# Fitting a nanobody to an MmcQ/YjbR family protein

This site mixes tyrosine, tryptophan and methionine side chains with charged groups of both signs. A binder must cover the greasy surfaces without stranding their polar neighbours. The target is an MmcQ/YjbR family DNA-binding protein from Actinomycetes, possibly a single domain of it. All structures and binding effects here are model predictions, not experimental results.

Target: MATEDDARTLALALPETSERPMYGTPAFYVVKKWFARMHEMPGVMVLPLAAEEHKHELVAADPGVFFTTPHYDGYAAVLVRLAEIGHEELGELLAEAWRLRAPRRLQR

Starting nanobody: QVQLVETGGGLVQPGGSLKLSCAASGSAIRRYDMGWYRQAPGKQRELVATMFASGITRSEDSVKGRFTISRDNAKNTVYLQMNSLKPEDTAVYYCNAQLPIDPDDEYWGQGTQVTVSS

Structure prediction before any mutation:
């Protein structure tokens, strides 16, 4: 299962990414836009999604891994318990989040 | 569209206390992660304390035990209680607000000067 260091490695492998803290927690940017960040709860990562429906699908399919809180209601973003997700699935979600935020010139 | 105004800065002797206020308008602060930063002359701006939208608080090691962040949602205001002040706490203190889902949607106040000197 994944750790914060695994998530960092996977995120920073994506093109033109950087890390800078957001309120003392790690956050990952493609150029100037965040695409992943650590939540204030330990071992939890916040990832944007293409649509709120995707959030609902992930949470319904695997609530031990994916969840949300009232502060994220109405937004296309999901909270991920890193200890409960595999490296390949995490890498796929990070790449999708990166694509949502990356400038067009970086996409192919 | 969110405006933040800091007040409560001033000159204080070492060991003294100050309470900073950050009054917000344009949106409710309970929706935001709120932070206090400070910047001393010639130094980089640094995070001091955080009030997450969830209500969880965090103080950085340099001020832990001395500074306390709090929030009054009814007054749309965040506070920084600063106790046991030291000369190294001398800085301009800034209030910051960021949406949890979009930290690039952020706002800064104009800052308030805190000077700790004999």
């Amino acid at each position: 299962m994944a750790t914060e260091d695994d998530a960092r490695t996977l995120a920073l492998a994506l093109p033109e990414t950087s890390e800078r803290p957001m309120y003392g927690t790690p956050a990952f940017y493609v150029v100037k836009k965040w695409f992943a960040r650590m939540h204030e709860m330990p071992g939890v990562m916040v990832l944007p999604l293409a649509a709120e429906e995707h959030k609902h699908e992930l949470v319904a399919a695997d609530p031990g891994v994916f969840f949300t809180t009232p502060h994220y209601d109405g937004y296309a973003a999901v909270l991920v318990r890193l200890a409960e997700i595999g490296h390949e699935e995490l890498g796929e979600l990070l790449a999708e989040a990166w694509r949502l935020r990356a400038p067009r010139r970086l996409q192919r | 569209q969110v405006q933040l105004v800091e007040t409560g800065g001033g000159l204080v002797q070492p060991g003294g206390s100050l309470k900073l206020s950050c009054a917000a308008s344009g949106s409710a602060i309970r929706r935001y992660d709120m932070g206090w930063y400070r910047q001393a002359p010639g130094k980089q701006r640094e995070l001091v304390a955080t009030m997450f939208a969830s209500g969880i608080t965090r103080s950085e090691d340099s001020v832990k035990g001395r500074f306390t962040i709090s929030r009054d949602n009814a007054k749309n205001t965040v506070y920084l209680q600063m106790n046991s002040l030291k000369p190294e706490d001398t800085a301009v203190y800034y209030c910051n607000a960021q949406l949890p889902i979009d930290p690039d949607d952020e706002y800064w106040g104009q800052g308030t000067q805190v000077t700790v000197s004999s």

Numbering runs sequentially along each chain rather than following an antibody scheme. Replacements are always in the binder, and each variant is built on and compared with the best design so far.

## G35I + R58H + Q98M

The backbone of G35, in CDR1, hydrogen-bonds to target Y23, and Q98, in CDR3, rests against the same tyrosine. R58, in CDR2, grazes target Y23, G24, T25 and E40. The variant is predicted to be deleterious and has no reliable pose. Isoleucine may crowd the space that glycine leaves for the ring.

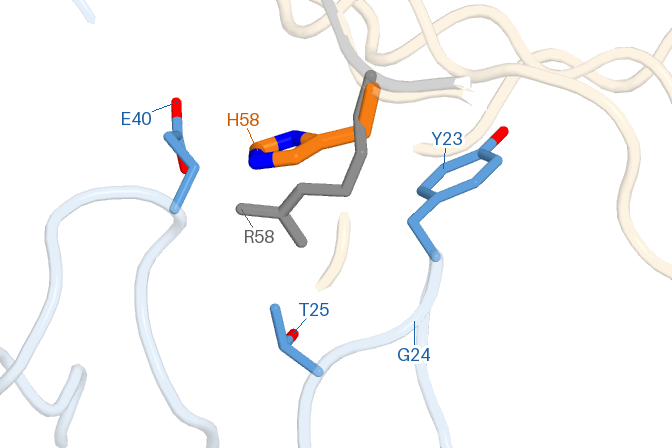
R58H, overlaid on the earlier pose, near target Y23, G24, T25 and E40, with the old side chain gray, the new one orange and target residues blue. Only one of the repeated predictions is pictured each time, with dashes for its possible hydrogen bonds; the text follows the consensus of the predictions, so the two can differ.

## T50Y + F52N + I101M

In CDR2, T50 contacts target Y23, and F52 contacts target Y23 and E40. I101, in CDR3, lies against target Y72 and Y75. The predicted effect is deleterious, and the placement becomes uncertain. Adding a ring at 50 while removing one at 52 may spoil the fit around target Y23.

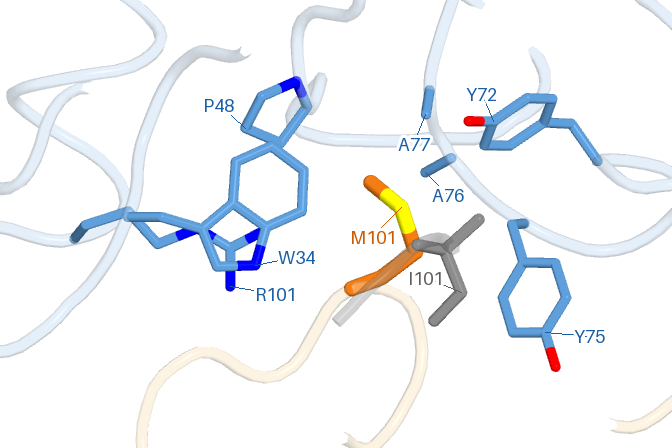
I101M near target W34, Y72 and Y75.

## R31I + S54D + P100L

R31, in CDR1, brushes target Y75, and S54, in CDR2, hydrogen-bonds to target E40. P100, in CDR3, meets target Y72 and bonds through its backbone to target R37. This set is predicted to be deleterious, with no dependable binding geometry. Aspartate could repel target E40, and leucine may loosen a loop that proline stiffens.

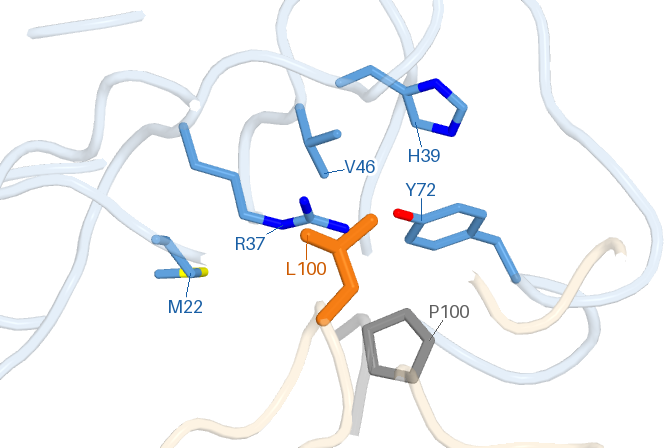
P100L, overlaid on the earlier pose, near target R37 and Y72.

## S54Y + P103W

S54 bonds to target E40, while P103, in CDR3, sits against target M22 and W34. The pair is predicted to be deleterious. No trustworthy complex emerges, perhaps because large rings need more room than these small residues occupy.

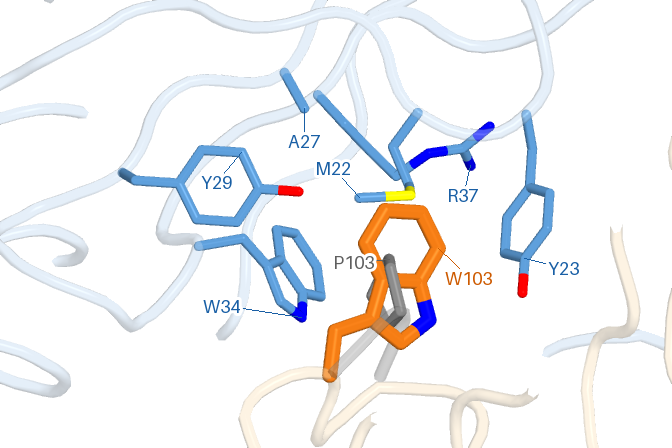
P103W near target M22, W34 and R37.

## A53N + I56Y + D104F

In CDR2, A53 touches target H71 and bonds to it through the backbone, and I56 contacts target E40. D104, in CDR3, skims target K32, K33 and W34. The prediction is deleterious, leaving the pose unresolved. Removing an acid near two lysines could cost some electrostatic attraction.

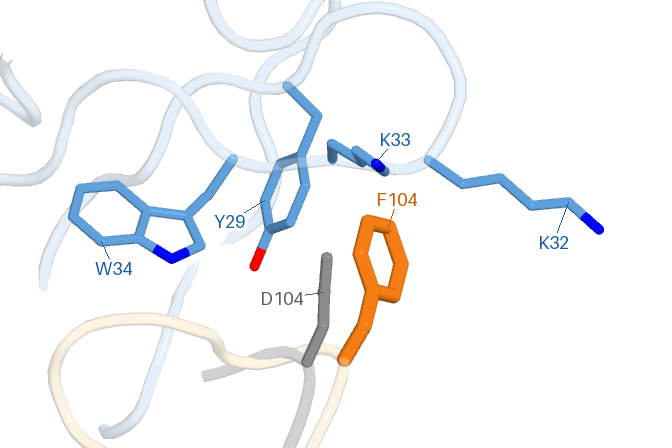
D104F near target K32, K33 and W34.

## N96S + E106Q

Both positions are in CDR3. N96 hydrogen-bonds to target Y23 through its side chain and backbone, and E106 has no steady partner. The pair is predicted to be beneficial and becomes the best design so far.

S96 keeps a hydrogen bond to target Y23, and Q106 lightly touches it, although the backbone bonds from binder 96 and G35 disappear. A smaller polar residue and a neutral neighbour may accommodate the ring better, but their contributions cannot be separated.

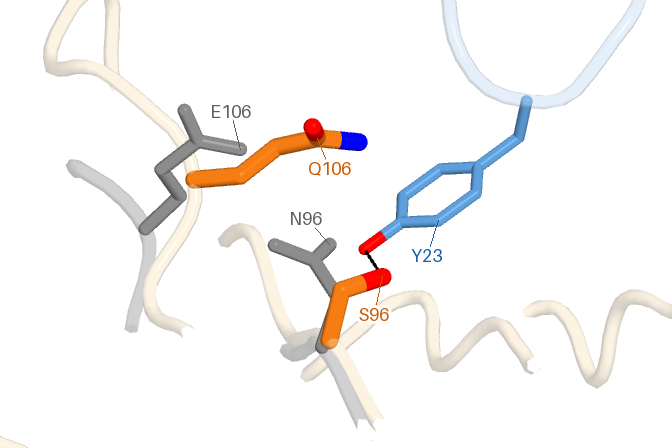
N96S and E106Q beside target Y23.

## D33Y + F52K + P103V

D33, in CDR1, contacts target Y23, bonds to it through the backbone and sits near the like charge of target E40. F52 covers target Y23, T25 and E40, and P103 meets target W34. The variant is predicted to be strongly deleterious, without a credible pose. Lysine may be a poor substitute for the flat surface of F52.

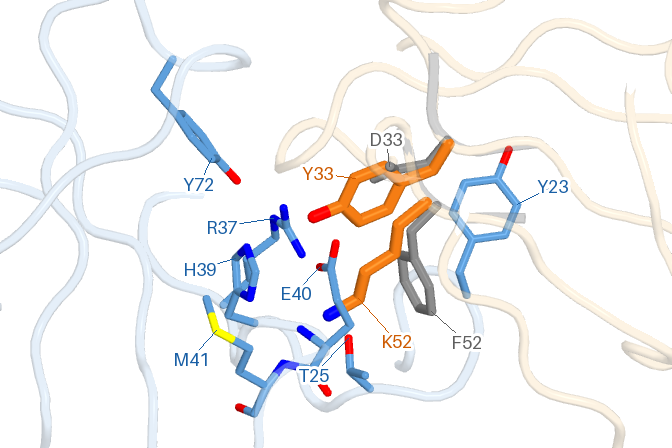
F52K and D33Y, overlaid on the earlier pose, near target Y23, T25, R37 and E40.

## A53P + D102E

A53 contacts target H71 and shares a backbone hydrogen bond with it, while D102, in CDR3, grazes target W34. A deleterious effect is predicted, and the docking is uncertain. Proline lacks an amide hydrogen and restricts the backbone, either of which could disturb CDR2.

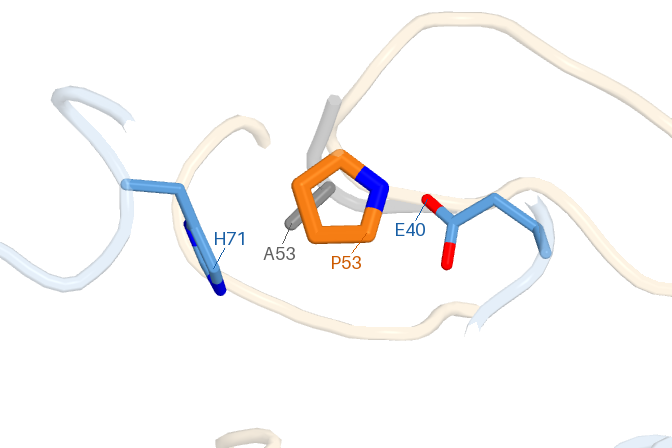
A53P near target E40 and H71.

## S54D + Q98A + D105K

S54 bonds to target E40, Q98 lies against target M22 and Y23, and D105, in CDR3, has no lasting contact. The combination is predicted to be strongly deleterious and yields no reliable complex. Repulsion between D54 and target E40 is again plausible.

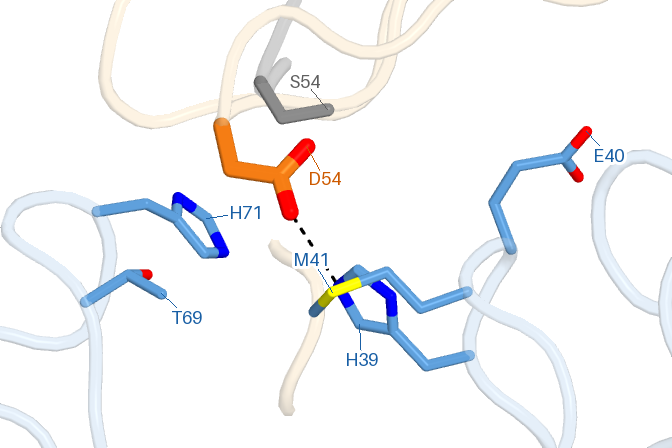
S54D near target H39, E40 and H71.

## D33N + S54D + S96N

D33 and S96 hydrogen-bond to target Y23, and S54 to target E40. Together the replacements are predicted to be strongly deleterious, with the placement in doubt. Asparagine removes one acid near target E40, but D54 introduces another, possibly cancelling any relief.

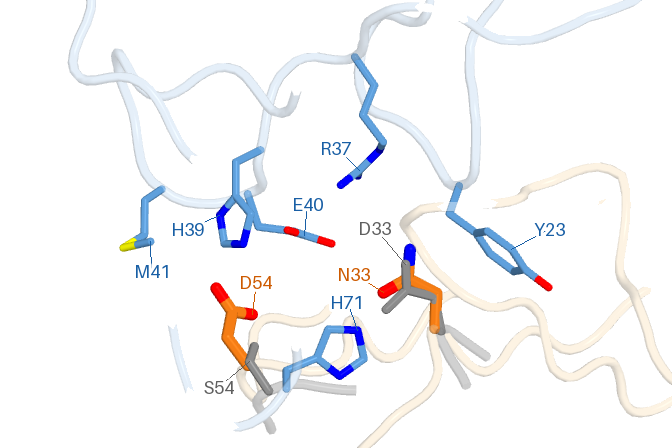
D33N and S54D near target Y23, R37 and E40.

## R31N + T50D + S54P

R31 now hydrogen-bonds to target Y75, T50 touches target Y23, and S54 bonds to target E40. The predicted effect is strongly deleterious, and no pose is convincing. Proline removes the hydroxyl at 54, and aspartate may be costly to bury beside the tyrosine ring.

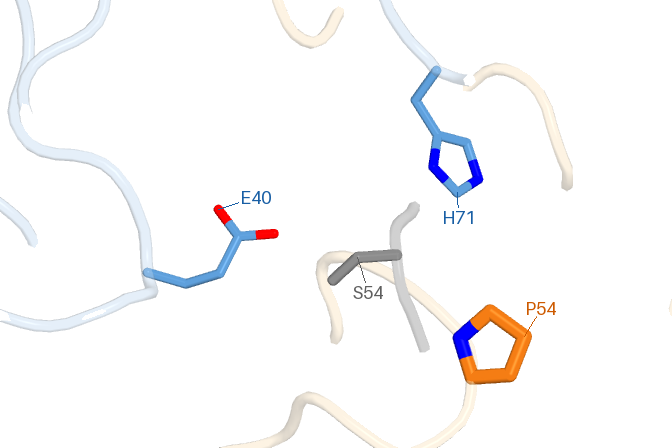
S54P, overlaid on the earlier pose, near target E40 and H71.

## G35T + F52K + P103Q

G35 only brushes target Y23, F52 covers target Y23, T25 and E40, and P103 contacts target W34. This variant is predicted to be strongly deleterious. Its geometry is unresolved, perhaps because polar groups replace two nonpolar contact surfaces.

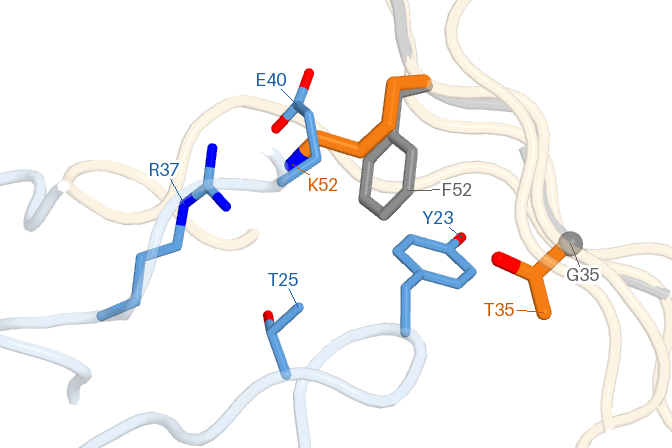
F52K and G35T, overlaid on the earlier pose, near target Y23, T25 and E40.

## Q98A + I101V + P103L

Q98 rests against target M22 and Y23, I101 against target W34, Y75 and A77, and P103 against target W34. The set is predicted to be beneficial and is carried forward.

A98 contacts target Y23 and bonds to it through the backbone. V101 meets target Y72 and Y75, and L103 spans target M22, W34 and R37. Binder T50 and D104 gain hydrogen bonds to the backbones of target Y23 and W34, respectively, and D104 touches target K33. Binder R31 loses its bond to target Y75, and F52 leaves target Y23.

Redistributing bulk along CDR3 may let the loop settle more closely. Q98A also appeared in an unfavourable variant, so its accompanying replacements matter.

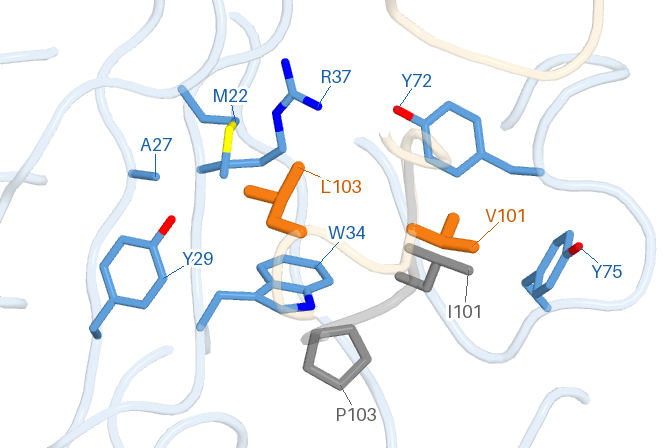
I101V and P103L near target M22, W34, R37, Y72 and Y75.

## G35D + L103F + D104S

G35 skims target Y23, and L103 spans target M22, W34 and R37. D104 touches target K33 and bonds to the backbone of target W34. The prediction is strongly deleterious, with no dependable pose. An acid may fit poorly beside target Y23, phenylalanine may be too broad, and serine may not reach its backbone partner.

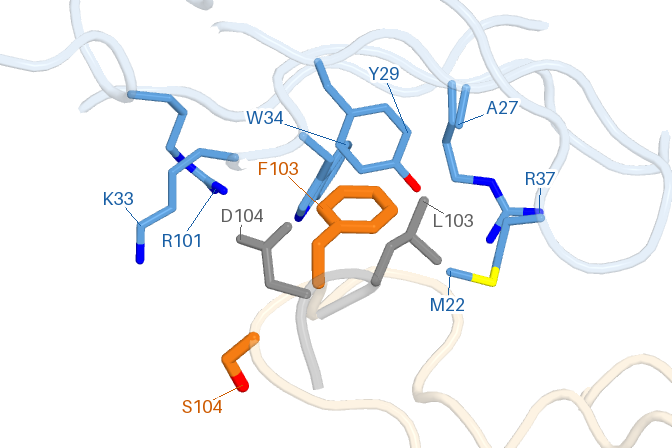
L103F and D104S, overlaid on the earlier pose, near target M22, K33, W34 and R37.

## R31H + D33E + S96T

R31 grazes target Y75. D33 contacts target Y23 and now forms a salt bridge with target R37, still close to target E40. S96 both touches and hydrogen-bonds to target Y23. These replacements are predicted to be deleterious.

H31 has no steady contact, E33 keeps both the salt bridge and the like-charge neighbour, and T96 keeps the hydrogen bond but loses the packing. Binder D104 gains contact with target W34. Threonine's methyl may impair the fit, though such small contact changes explain little.

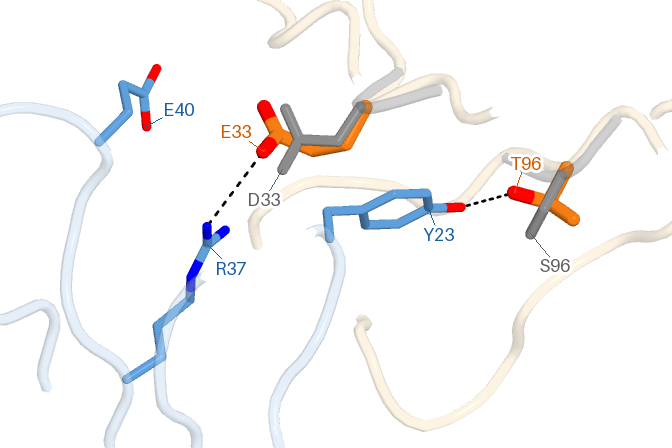
D33E and S96T near target Y23, R37 and E40.

## D33N + S96N + P100H

D33 pairs with target R37, S96 bonds to target Y23, and P100 contacts target Y72 while its backbone bonds to target R37. The variant is predicted to be strongly deleterious and cannot be placed reliably. Giving up both the salt bridge and proline's rigidity may weaken the hold on target R37.

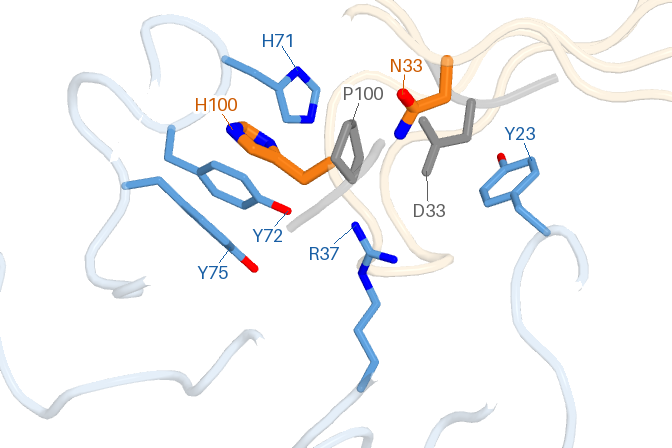
P100H and D33N near target Y23, R37 and Y72.

## D33Y + L99M + L103I

D33 touches target Y23 and lies between the opposite charges of target R37 and E40. L99, in CDR3, has no steady contact, and L103 meets target M22, W34 and R37. The set is predicted to be strongly beneficial and becomes the best design so far.

Y33 lies against target Y23, R37 and E40, hydrogen-bonding to both charged residues. I103 adds target Y23 to its contacts, while M99 just grazes target Y75. Binder R30 gains a backbone bond to target H71 as A53 loses its own. Binder D104 trades target K33 for packing with Y29 and W34, and framework Y37 leaves target Y23.

Tyrosine's neutral hydroxyl can donate and accept hydrogen bonds, so it plausibly serves both charges without repelling either. Still, no replacement is isolated here, and D33Y was unfavourable alongside F52K + P103V.

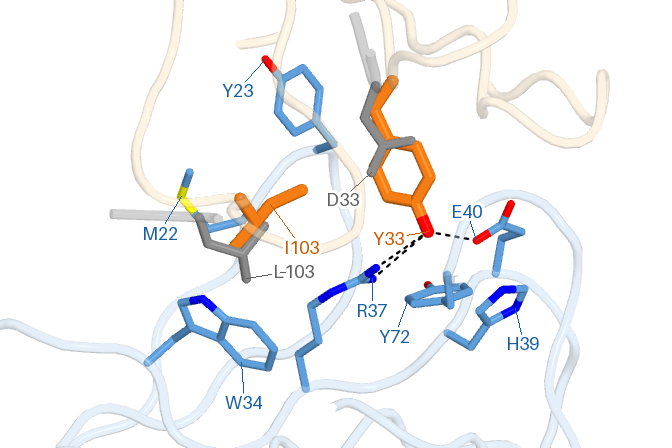
L103I and D33Y near target M22, Y23, W34, R37 and E40.

## R31Y + M34K + Q106M

In CDR1, R31 brushes target H71 and Y75, and M34 brushes target Y23. Q106 now contacts target M22 and Y23 and hydrogen-bonds to the latter. A strongly deleterious effect is predicted.

Y31 leans on target H71, K34 still grazes target Y23, and M106 retains the packing without the hydrogen bond. Binder D104 regains target K33, but binder R30, T50 and S54 lose their hydrogen bonds to the target. Position 34 usually faces the nanobody core, so a charge there might shift the loops.

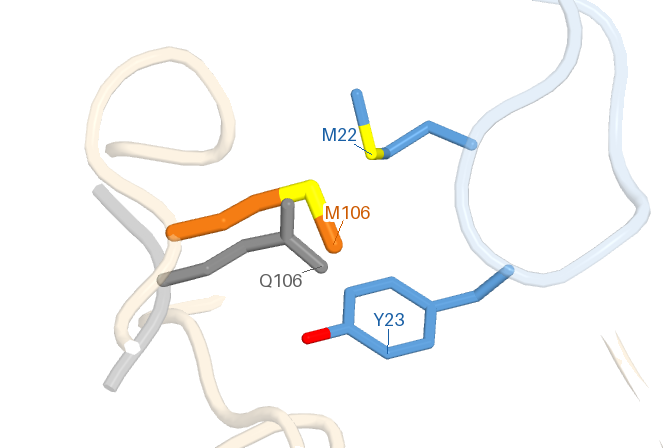
Q106M beside target M22 and Y23.

## A53Y + I103V

A53 rests against target H71, and I103 contacts target M22, Y23, W34 and R37. The pair is predicted to be strongly deleterious.

Y53 keeps target H71 and adds a hydrogen bond to target H39, but V103 no longer reaches target Y23 or W34. Binder R30 loses its bond to target H71, and Q106 loses target M22. Valine probably underfills this space, and the larger residue at 53 may also displace CDR1.

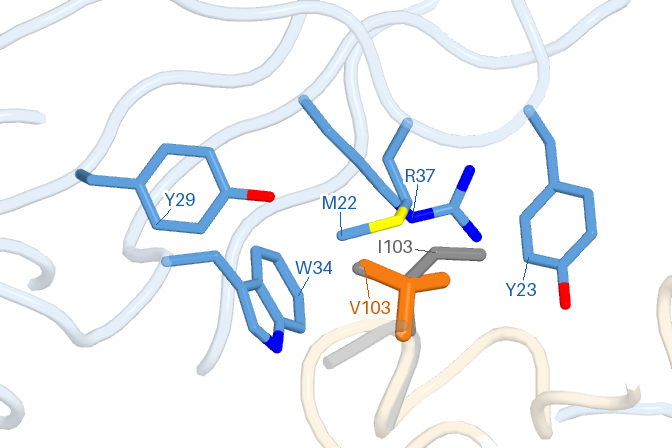
I103V near target M22, Y23, W34 and R37.

## The final design

The best design overall carries D33Y + N96S + Q98A + L99M + I101V + P103I + E106Q. Its interface is modelled with confidence, and it is predicted to be a large improvement on the start.

Final nanobody: QVQLVETGGGLVQPGGSLKLSCAASGSAIRRYYMGWYRQAPGKQRELVATMFASGITRSEDSVKGRFTISRDNAKNTVYLQMNSLKPEDTAVYYCSAAMPVDIDDQYWGQGTQVTVSS

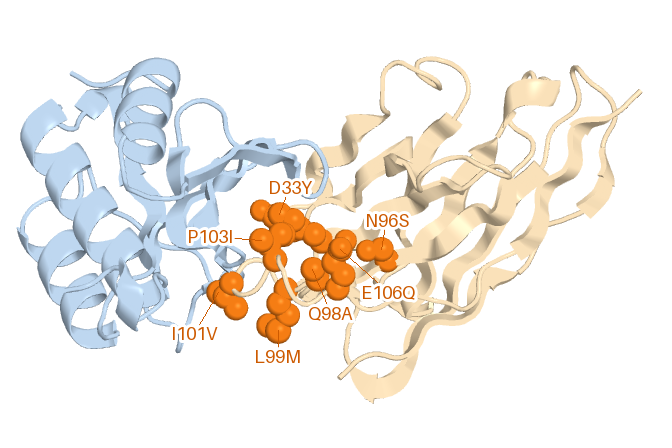
The whole final complex, with the target pale blue, the binder pale orange and side chains that differ from the start as orange spheres.

## What this target wants

The predictions favor enclosing target Y23. Binder L47 and T50 lie against it, small S96 and A98 leave it room, and T50, S96, Q106 and the A98 backbone supply hydrogen bonds.

At target R37 and E40, they favor a neutral aromatic with a hydroxyl, binder Y33, supported by the ring of F52 and the hydroxyl of S54. In CDR3, rigid P100 and compact V101 meet target Y72, a medium aliphatic residue at 103 spans target M22 and W34, and D104 bonds to target Y29 and the W34 backbone. Binder A53 and the R30 backbone hold target H71.

The predictions discourage acids at binder 54, enlarging G35 or A53, losing the ring at 52, and putting valine or an aromatic at 103. Because every variant combines replacements, these preferences are inferences about residues in context.